The target was a cytoplasmic protein from Listeria, or possibly one domain of it.

Target sequence: MEALYQEIANQVNNVIPEDWSRLLLYSEMDQYRGATFFYYYPVEGKDPIYSLDIEDMEHIDMDEVQNGLSNLNGLLRDLWFLFIDNKQEPWKSLNLSLDSEGKFNIQYSYDDLEKDGYDYIERAKIWKYEKLGILANIKDVSDCKLIEKYKKDASKKK

Starting minibinder sequence: MDNKEKFKEIRQLLMFYFGNGPGITPDDPKSKDADKLVNQLKSYKDDPDEEEIEELEEYLKSLIKKYKK

Modelled complex:
């Protein structure tokens, strides 16, 4: 397991084209499907950078970044299968944080991803709000409505 | 949402629904259909227009429906 954590950390670092201070990674997996993305904070600090936006940066080989993100998703799938191989209940989603000093934290979730009626894109936008404190797009009315609905739903569960 | 953000959402959905399932080979019809969408995405370079985005969304929705699990 620790070897696979190191491979994940190395792959994320290999994809990021600049010095960074902290990153947050999210992954969802099941037997049939799964996706992984992250945000990182550049050392020359401003807003966090979405992993899918790295390919748009100047002097970046888009195919190389896309392959790197595909390989990263493969490592998270290997981690998912490692639970199966160890006869453990496989996680359904995870949150991973890593800083430039090597402080590593991973949190697994086993909750049914569909239980609250959000689809994958909605869950990703909620994650961005919760972890980064940013609305996905302040000008997008549907994103604002989603976050307001989420806040309302979360208050009812308490 | 602008077209660039929609384009990235399509790519993320493509990864989620069609990214490297267990036992899927390049010859599998699901893989071939997903590769066609990937190639179409690459052909739009940086900034597909609204009509191109709608075509990609419709095709992705059709693939999700075709391979629903």
């Amino acid at each position: 397991m620790e070897a696979l954590y190191q491979e994940i950390a190395n792959q994320v670092n290999n994809v990021i084209p600049e010095d960074w201070s902290r990153l947050l990674l999210y992954s969802e997996m099941d037997q049939y499907r799964g996706a992984t993305f992250f945000y990182y904070y550049p050392v020359e600090g401003k807003d966090p950078i979405y992993s899918l936006d790295i390919e748009d940066m100047e002097h970046i080989d888009m195919d190389e970044v896309q392959n790197g993100l595909s390989n990263l998703n493969g490592l998270l799938r290997d981690l998912w299968f490692l639970f199966i191989d160890n006869k453990q209940e496989p996680w359904k989603s995870l949150n991973l944080s890593l800083d430039s000093e090597g402080k590593f934290n991973i949190q697994y979730s086993y909750d049914d991803l569909e239980k609250d009626g959000y689809d994958y894109i909605e869950r990703a936008k909620i994650w961005k709000y919760e972890k980064l404190g940013i609305l996905a797009n302040i000008k997008d009315v549907s994103d604002c409505k989603l976050i307001e609905k989420y806040k309302k739903d979360a208050s009812k569960k308490k | 949402m602008d077209n660039k953000e929609k384009f990235k959402e399509i790519r993320q959905l493509l990864m989620f629904y069609f990214g490297n399932g267990p036992g899927i080979t390049p010859d599998d019809p699901k893989s071939k259909d997903a590769d066609k969408l990937v190639n179409q995405l690459k052909s739009y370079k940086d900034d597909p227009d609204e009509e191109e985005i709608e075509e990609l969304e419709e095709y992705l929705k059709s693939l999700i429906k075709k391979y629903k699990k």

All structures and effects on binding were predicted by computation, and none was measured.

Trial 1 introduced M1L, R11Y, Q12M and F16H into the binder. The Met1 backbone had hydrogen-bonded to target Asp140, Arg11 had paired with target Glu55, and Gln12 had touched target Leu52 and Tyr120. Phe16 had rested against target Arg33, Gly34, Ala35 and Tyr120. The combination was expected to weaken binding greatly and was discarded. The variant could not be placed reliably on the target, so no single mutation could be blamed.

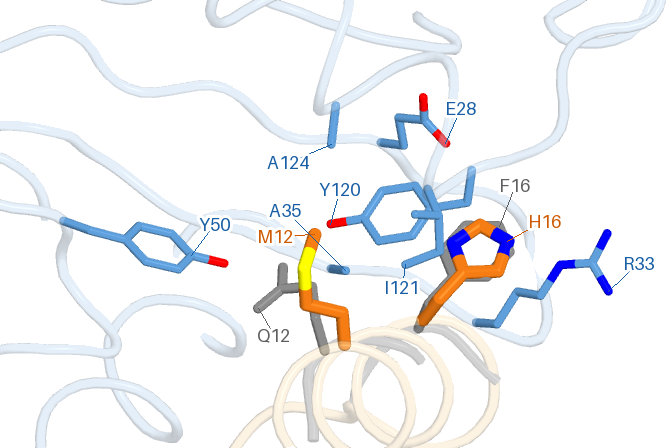
Binder mutations F16H and Q12M, with old side chains in gray, new ones in orange, and target residues including Arg33, Ala35 and Tyr120 in blue. In every panel, a dashed line is a polar contact in that particular model; a bond that most other predictions lack is treated as absent in the text.

Trial 2 combined F16D, at the ring lying against target Gly34 and Tyr120, with K42N, at a lysine without a stable partner. Relative to the starting design, predicted binding was far worse. No dependable complex emerged, plausibly because a small, charged aspartate could not cover the surface that the phenyl ring had buried.

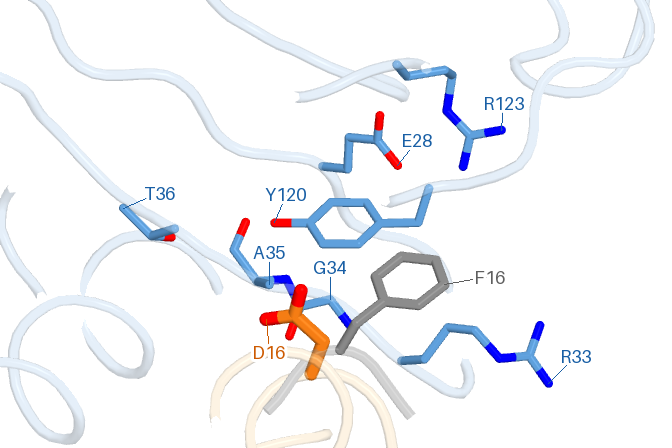
F16D, with the variant laid onto the earlier design's pose, near target Glu28, Arg33 and Tyr120.

Trial 3 made D2T, R11F, Q12L and L14F. Binder Arg11 and Gln12 had formed polar bonds with target Glu55 and Tyr120, respectively, while Asp2 and Leu14 had no lasting contacts. The computed estimate was that binding stayed about the same, and the starting design was retained. Binder Leu12 lay against target Phe37, Leu52 and Tyr120, and Phe11 also met target Leu52. The added nonpolar contact may have been offset by the lost polar bonds.

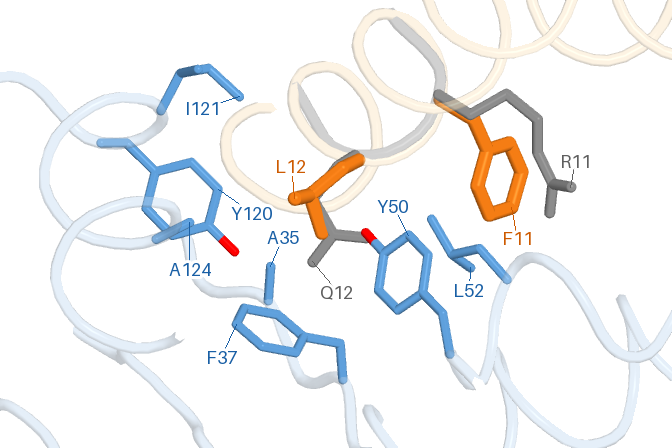
Q12L and R11F near target Phe37, Leu52 and Tyr120.

Trial 4 altered the same partners of target Glu55 and Tyr120 through R11Q and Q12L, and added G23R at a loop position with no regular contact. The prediction made this set a winner by a wide margin, and it became the best design so far. Binder Leu12 again met target Phe37, Leu52 and Tyr120, Gln11 hydrogen-bonded to target Glu55, and Arg23 grazed target Phe81. Comparison with trial 3 suggested that leucine paid off when position 11 stayed polar, although the variants also differed elsewhere.

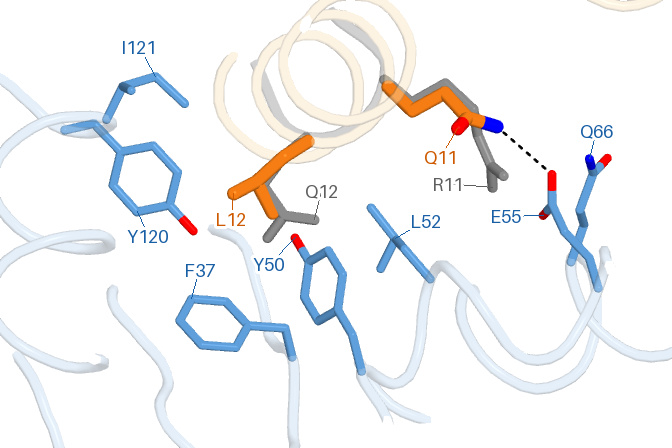
Q12L and R11Q near target Phe37, Leu52, Glu55 and Tyr120.

Trial 5 tested K8R, L12W, R23Y and K42Q. Binder Lys8 had engaged target Leu52, Glu55 and Asp56, Leu12 had occupied the patch around target Phe37, and Arg23 had brushed target Phe81. Lys42 by now paired with target Asp63. The mutations were expected to weaken binding severely and were dropped. The binding geometry was uncertain, but tryptophan may have been too bulky for the space that held leucine.

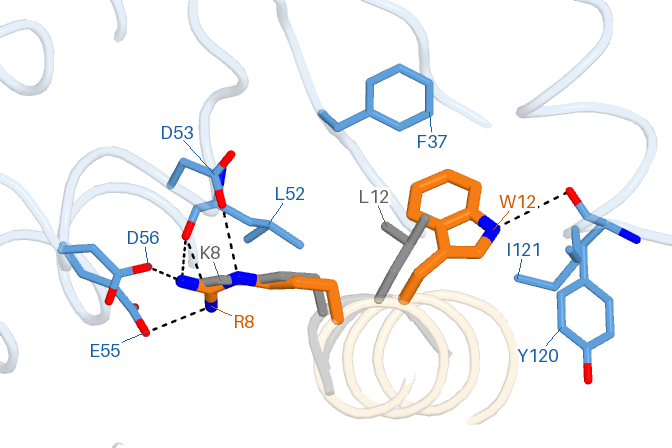
L12W and K8R near target Phe37, Leu52 and Asp56.

Trial 6 comprised K4R, R23A and K69S. Binder Lys4 had formed a salt bridge with target Asp56, Arg23 had skimmed target Phe81, and Lys69 had contacted target Tyr32 and Arg33. Relative to the best design so far, modelled binding was about equal, and nothing was carried forward. Binder Arg4 reached both Asp53 and Asp56 of the target, while Ala23 and Ser69 found no stable partners. These peripheral changes either mattered little or cancelled out.

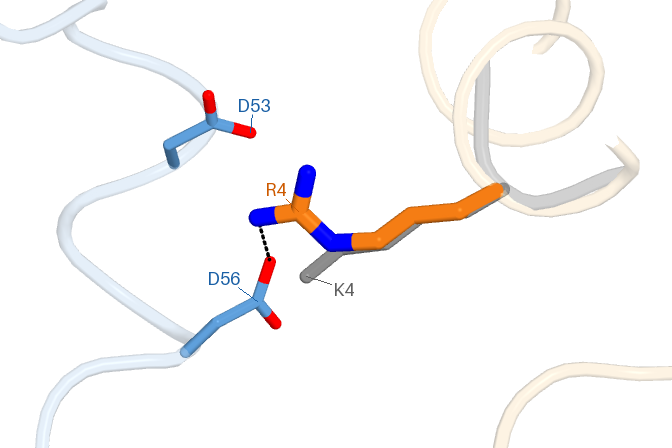
K4R beside target Asp53 and Asp56.

Trial 7 applied K8R, L12I, M15Y and K42H. Binder Lys8 and Lys42 had paired with target carboxylates, Leu12 had reached target Phe37 and Leu52, and Met15 had lain along target Ala35, Thr36 and Asn73. The calculation pointed to much weaker binding, and the set was rejected. Binder Arg8 kept similar contacts, but Ile12 lost target Phe37 and Leu52, Tyr15 turned to target Leu52, and His42 traded a salt bridge for a hydrogen bond to target Gln66. Binder Met1, Lys4 and Gln11 also lost polar bonds, suggesting that the first helix sat less well.

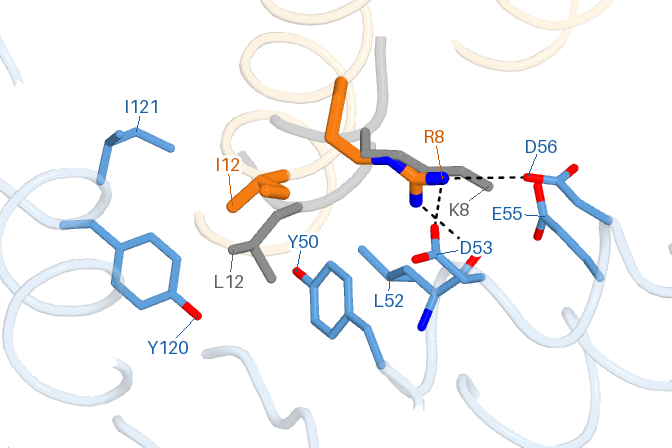
L12I and K8R near target Leu52, Asp53, Tyr120 and Ile121.

Trial 8 introduced Q11R, L12I and F16N. Binder Gln11 had bonded to target Glu55, while Leu12 and Phe16 had both leaned on target Tyr120. The prediction marked the variant a heavy loser, and it was set aside. It had no trustworthy placement. Since the starting design had accommodated Arg11, the loss of the ring and the altered branching at position 12 were the likelier causes.

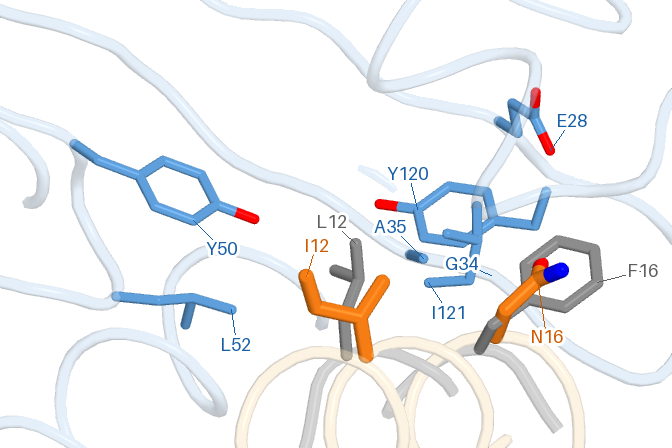
F16N and L12I near target Gly34, Ala35, Leu52 and Tyr120.

Trial 9 combined L12F, M15E, P22A and K68N. Binder Leu12 had sat by target Phe37, Met15 by target Ala35 and Pro22 by target Arg77, whereas Lys68 had no consistent partner. The set was expected to reduce binding sharply and was not kept. New contacts could not be assigned, but crowding at position 12 and a charge at the formerly nonpolar position 15 were both possible liabilities.

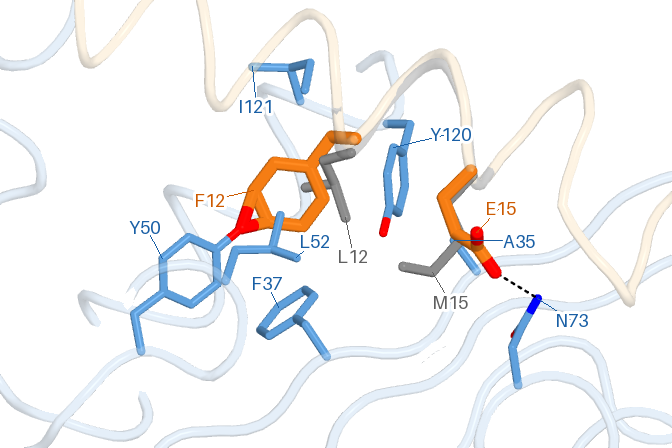
L12F and M15E near target Ala35, Phe37 and Asn73.

Trial 10 made L12Y, R23N and I24A. Of the three binder residues, only Leu12 had been well engaged, against target Phe37, Leu52 and Tyr120. Compared with the best design so far, the variant was predicted to bind far worse and was discarded. As with tryptophan and phenylalanine, tyrosine at position 12 came with no reliable complex, consistent with a site too tight for aromatic rings.

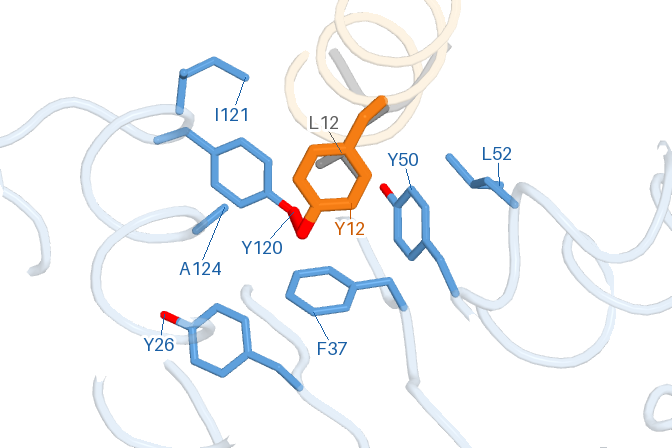
L12Y among target Phe37, Tyr50, Leu52 and Tyr120.

Trial 11 paired M15L with K45R. Binder Met15 had touched target Ala35, Thr36 and Asn73, and Lys45, in the second helix, had made no lasting contact. The computed estimate was that binding weakened, so the pair was dropped. Binder Leu15 lost target Thr36, while Arg45 gained target Met62. Branched leucine may have followed this surface less closely than flexible methionine.

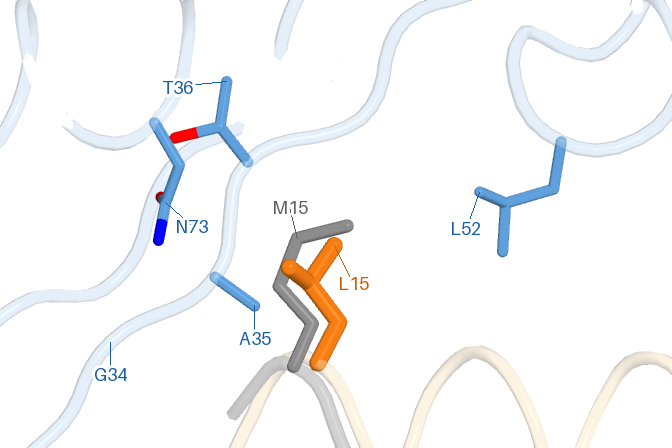
M15L near target Ala35, Thr36 and Asn73.

Trial 12 tested P22G and K69P. Binder Pro22 had rested on target Arg77, and Lys69 had touched target Tyr32 while its backbone bonded to target Arg33. The pair was a predicted winner and joined the best design so far. Binder Gly22 lightly touched target Ser70, Asn73 and Gly74, Arg23 gained a hydrogen bond to the backbone of target Gly74, and Pro69 stayed on target Tyr32. Glycine's flexibility may have let the loop settle, although neither mutation was tested alone.

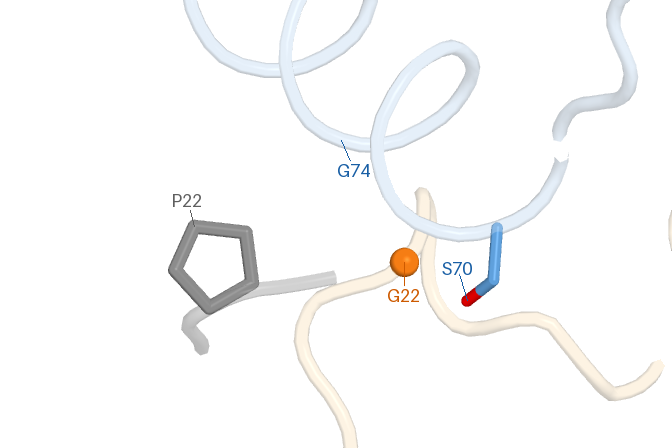
P22G, with the old binder laid onto the new pose, near target Ser70 and Gly74.

Trial 13 applied E9Q and F16P. Binder Glu9 had touched target Ile121 and paired with target Lys125, and Phe16 had supplemented its ring contacts with a backbone hydrogen bond to target Gly34. The mutations were expected to weaken binding greatly and were rejected. No credible binding mode was found. Proline removed the ring and probably distorted the helix, while neutral glutamine could not form the salt bridge.

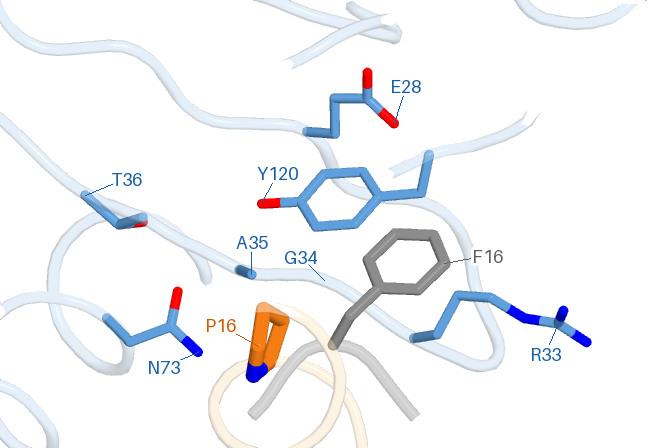
F16P, with the variant laid onto the earlier design's pose, near target Arg33, Gly34 and Tyr120.

Trial 14 comprised Y17E, A34V, K45R and K66E. Binder Tyr17 had lain against target Arg33, and the other three residues had no stable target contacts. Relative to the best design so far, predicted binding improved, and all four mutations were carried forward. Binder Glu17 formed a salt bridge with target Arg33, and Arg45 met target Met62, while binder Val34 and Glu66 remained unengaged. In the binder loop, Asn20 and Gly21 gained hydrogen bonds to target Ser70, Asn73 and Arg77, although Arg23 left target Gly74. Binder Met15 also lost target Asn73. The new charge pair and loop bonds offered plausible explanations, but their effects were not separable.

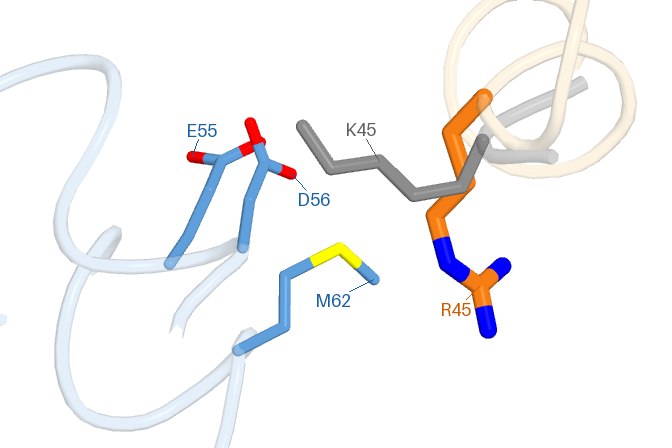
K45R near target Glu55, Asp56 and Met62.

Trial 15 introduced Q11E, L12Q, F16M and N20Q. Binder Gln11 had bonded to target Glu55, Leu12 and Phe16 had shared target Tyr120, and Asn20 had bonded to target Ser70 and Asn73. The calculation indicated far weaker binding, and the set was discarded. Binder Met16 preserved the contacts of phenylalanine, but Glu11 faced the like charge of target Glu55, Gln12 lost target Phe37 and Leu52, and the loop shed hydrogen bonds. Repulsion and poorer nonpolar burial probably both contributed.

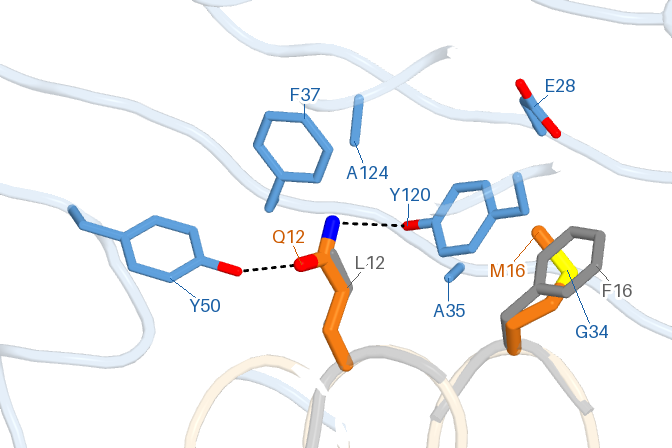
F16M and L12Q near target Gly34, Phe37, Tyr50 and Tyr120.

Trial 16 made E9V and R45Y. Binder Glu9 had contacted target Ile121 and Lys125 while lying near target Asp143, and Arg45 had rested on target Met62. The pair was a loser by a large predicted margin and was not retained. Without a reliable structure the cause remained open, though this variant, like that of trial 13, lacked the carboxylate facing target Lys125.

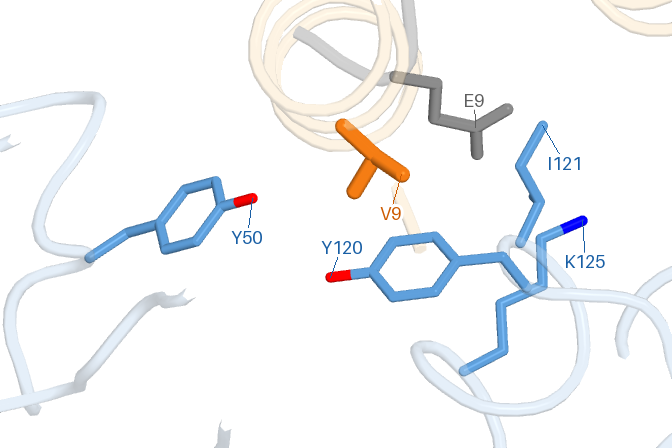
E9V near target Tyr120, Ile121 and Lys125.

Trial 17 combined K8H, M15D, E17D and K42H. Binder Lys8 had paired with target Asp53, Glu55 and Asp56, Met15 had touched target Ala35, and Glu17 and Lys42 had bridged to target Arg33 and Asp63, respectively. The set was expected to weaken binding severely and was dropped. Binder Asp17 kept its salt bridge, but both histidines made hydrogen bonds in place of theirs, Asp15 scarcely reached the target, and Met1 and Asn20 lost their hydrogen bonds. Short, mostly neutral histidine was probably a poor substitute for lysine opposite acidic residues.

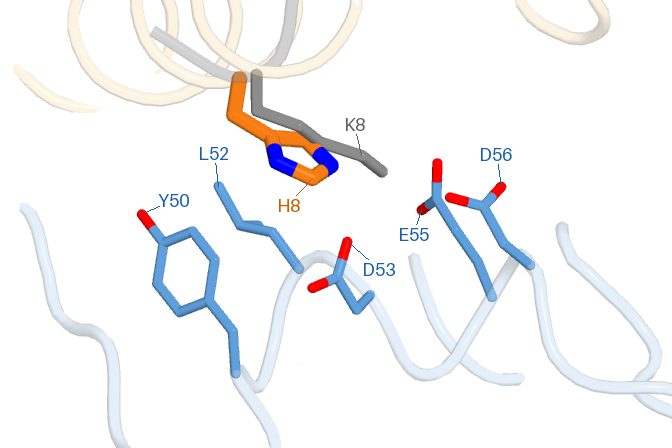
K8H near target Leu52, Asp53, Glu55 and Asp56.

The best design overall came from trial 14 and carried R11Q, Q12L, Y17E, P22G, G23R, A34V, K45R, K66E and K69P. It was predicted to bind far better than the starting design, with a confidently modelled interface.

Final sequence: MDNKEKFKEIQLLLMFEFGNGGRITPDDPKSKDVDKLVNQLKSYRDDPDEEEIEELEEYLKSLIKEYKP

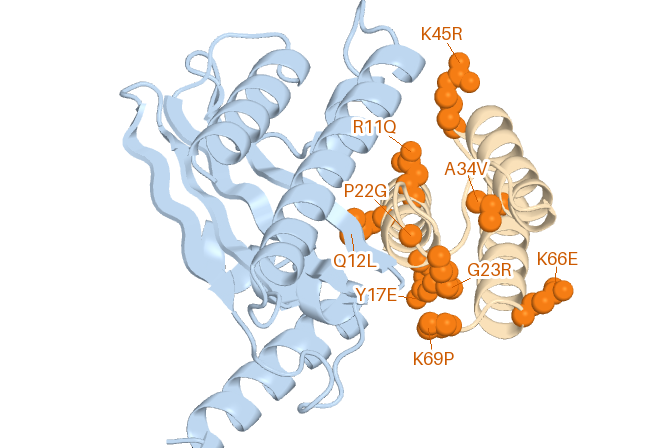
The final complex, with the target in pale blue, the binder in pale orange and side chains that differ from the start as orange spheres.

Although no mutation was tested alone, the predictions favored a nonpolar core on the binder's first helix. This consisted of a medium-sized aliphatic Leu12 against target Phe37, Leu52, Tyr120 and Ile121, an aromatic Phe16 over target Arg33 to Ala35, and a flexible Met15 by target Ala35. Around it they favored complementary charges: binder Lys4 and Lys8 toward the acidic patch around target Asp56, Glu9 toward target Lys125, Glu17 toward target Arg33 and Lys42 toward target Asp63. A neutral, polar residue at binder position 11, glycine at 22 and a loop able to hydrogen-bond along target Ser70 to Arg77 accompanied the predicted gains. The predictions disfavored binders that replaced Phe16 or Met15, put aromatic residues or isoleucine at position 12, set an acid opposite target Glu55, or removed the charges at positions 8, 9 and 42.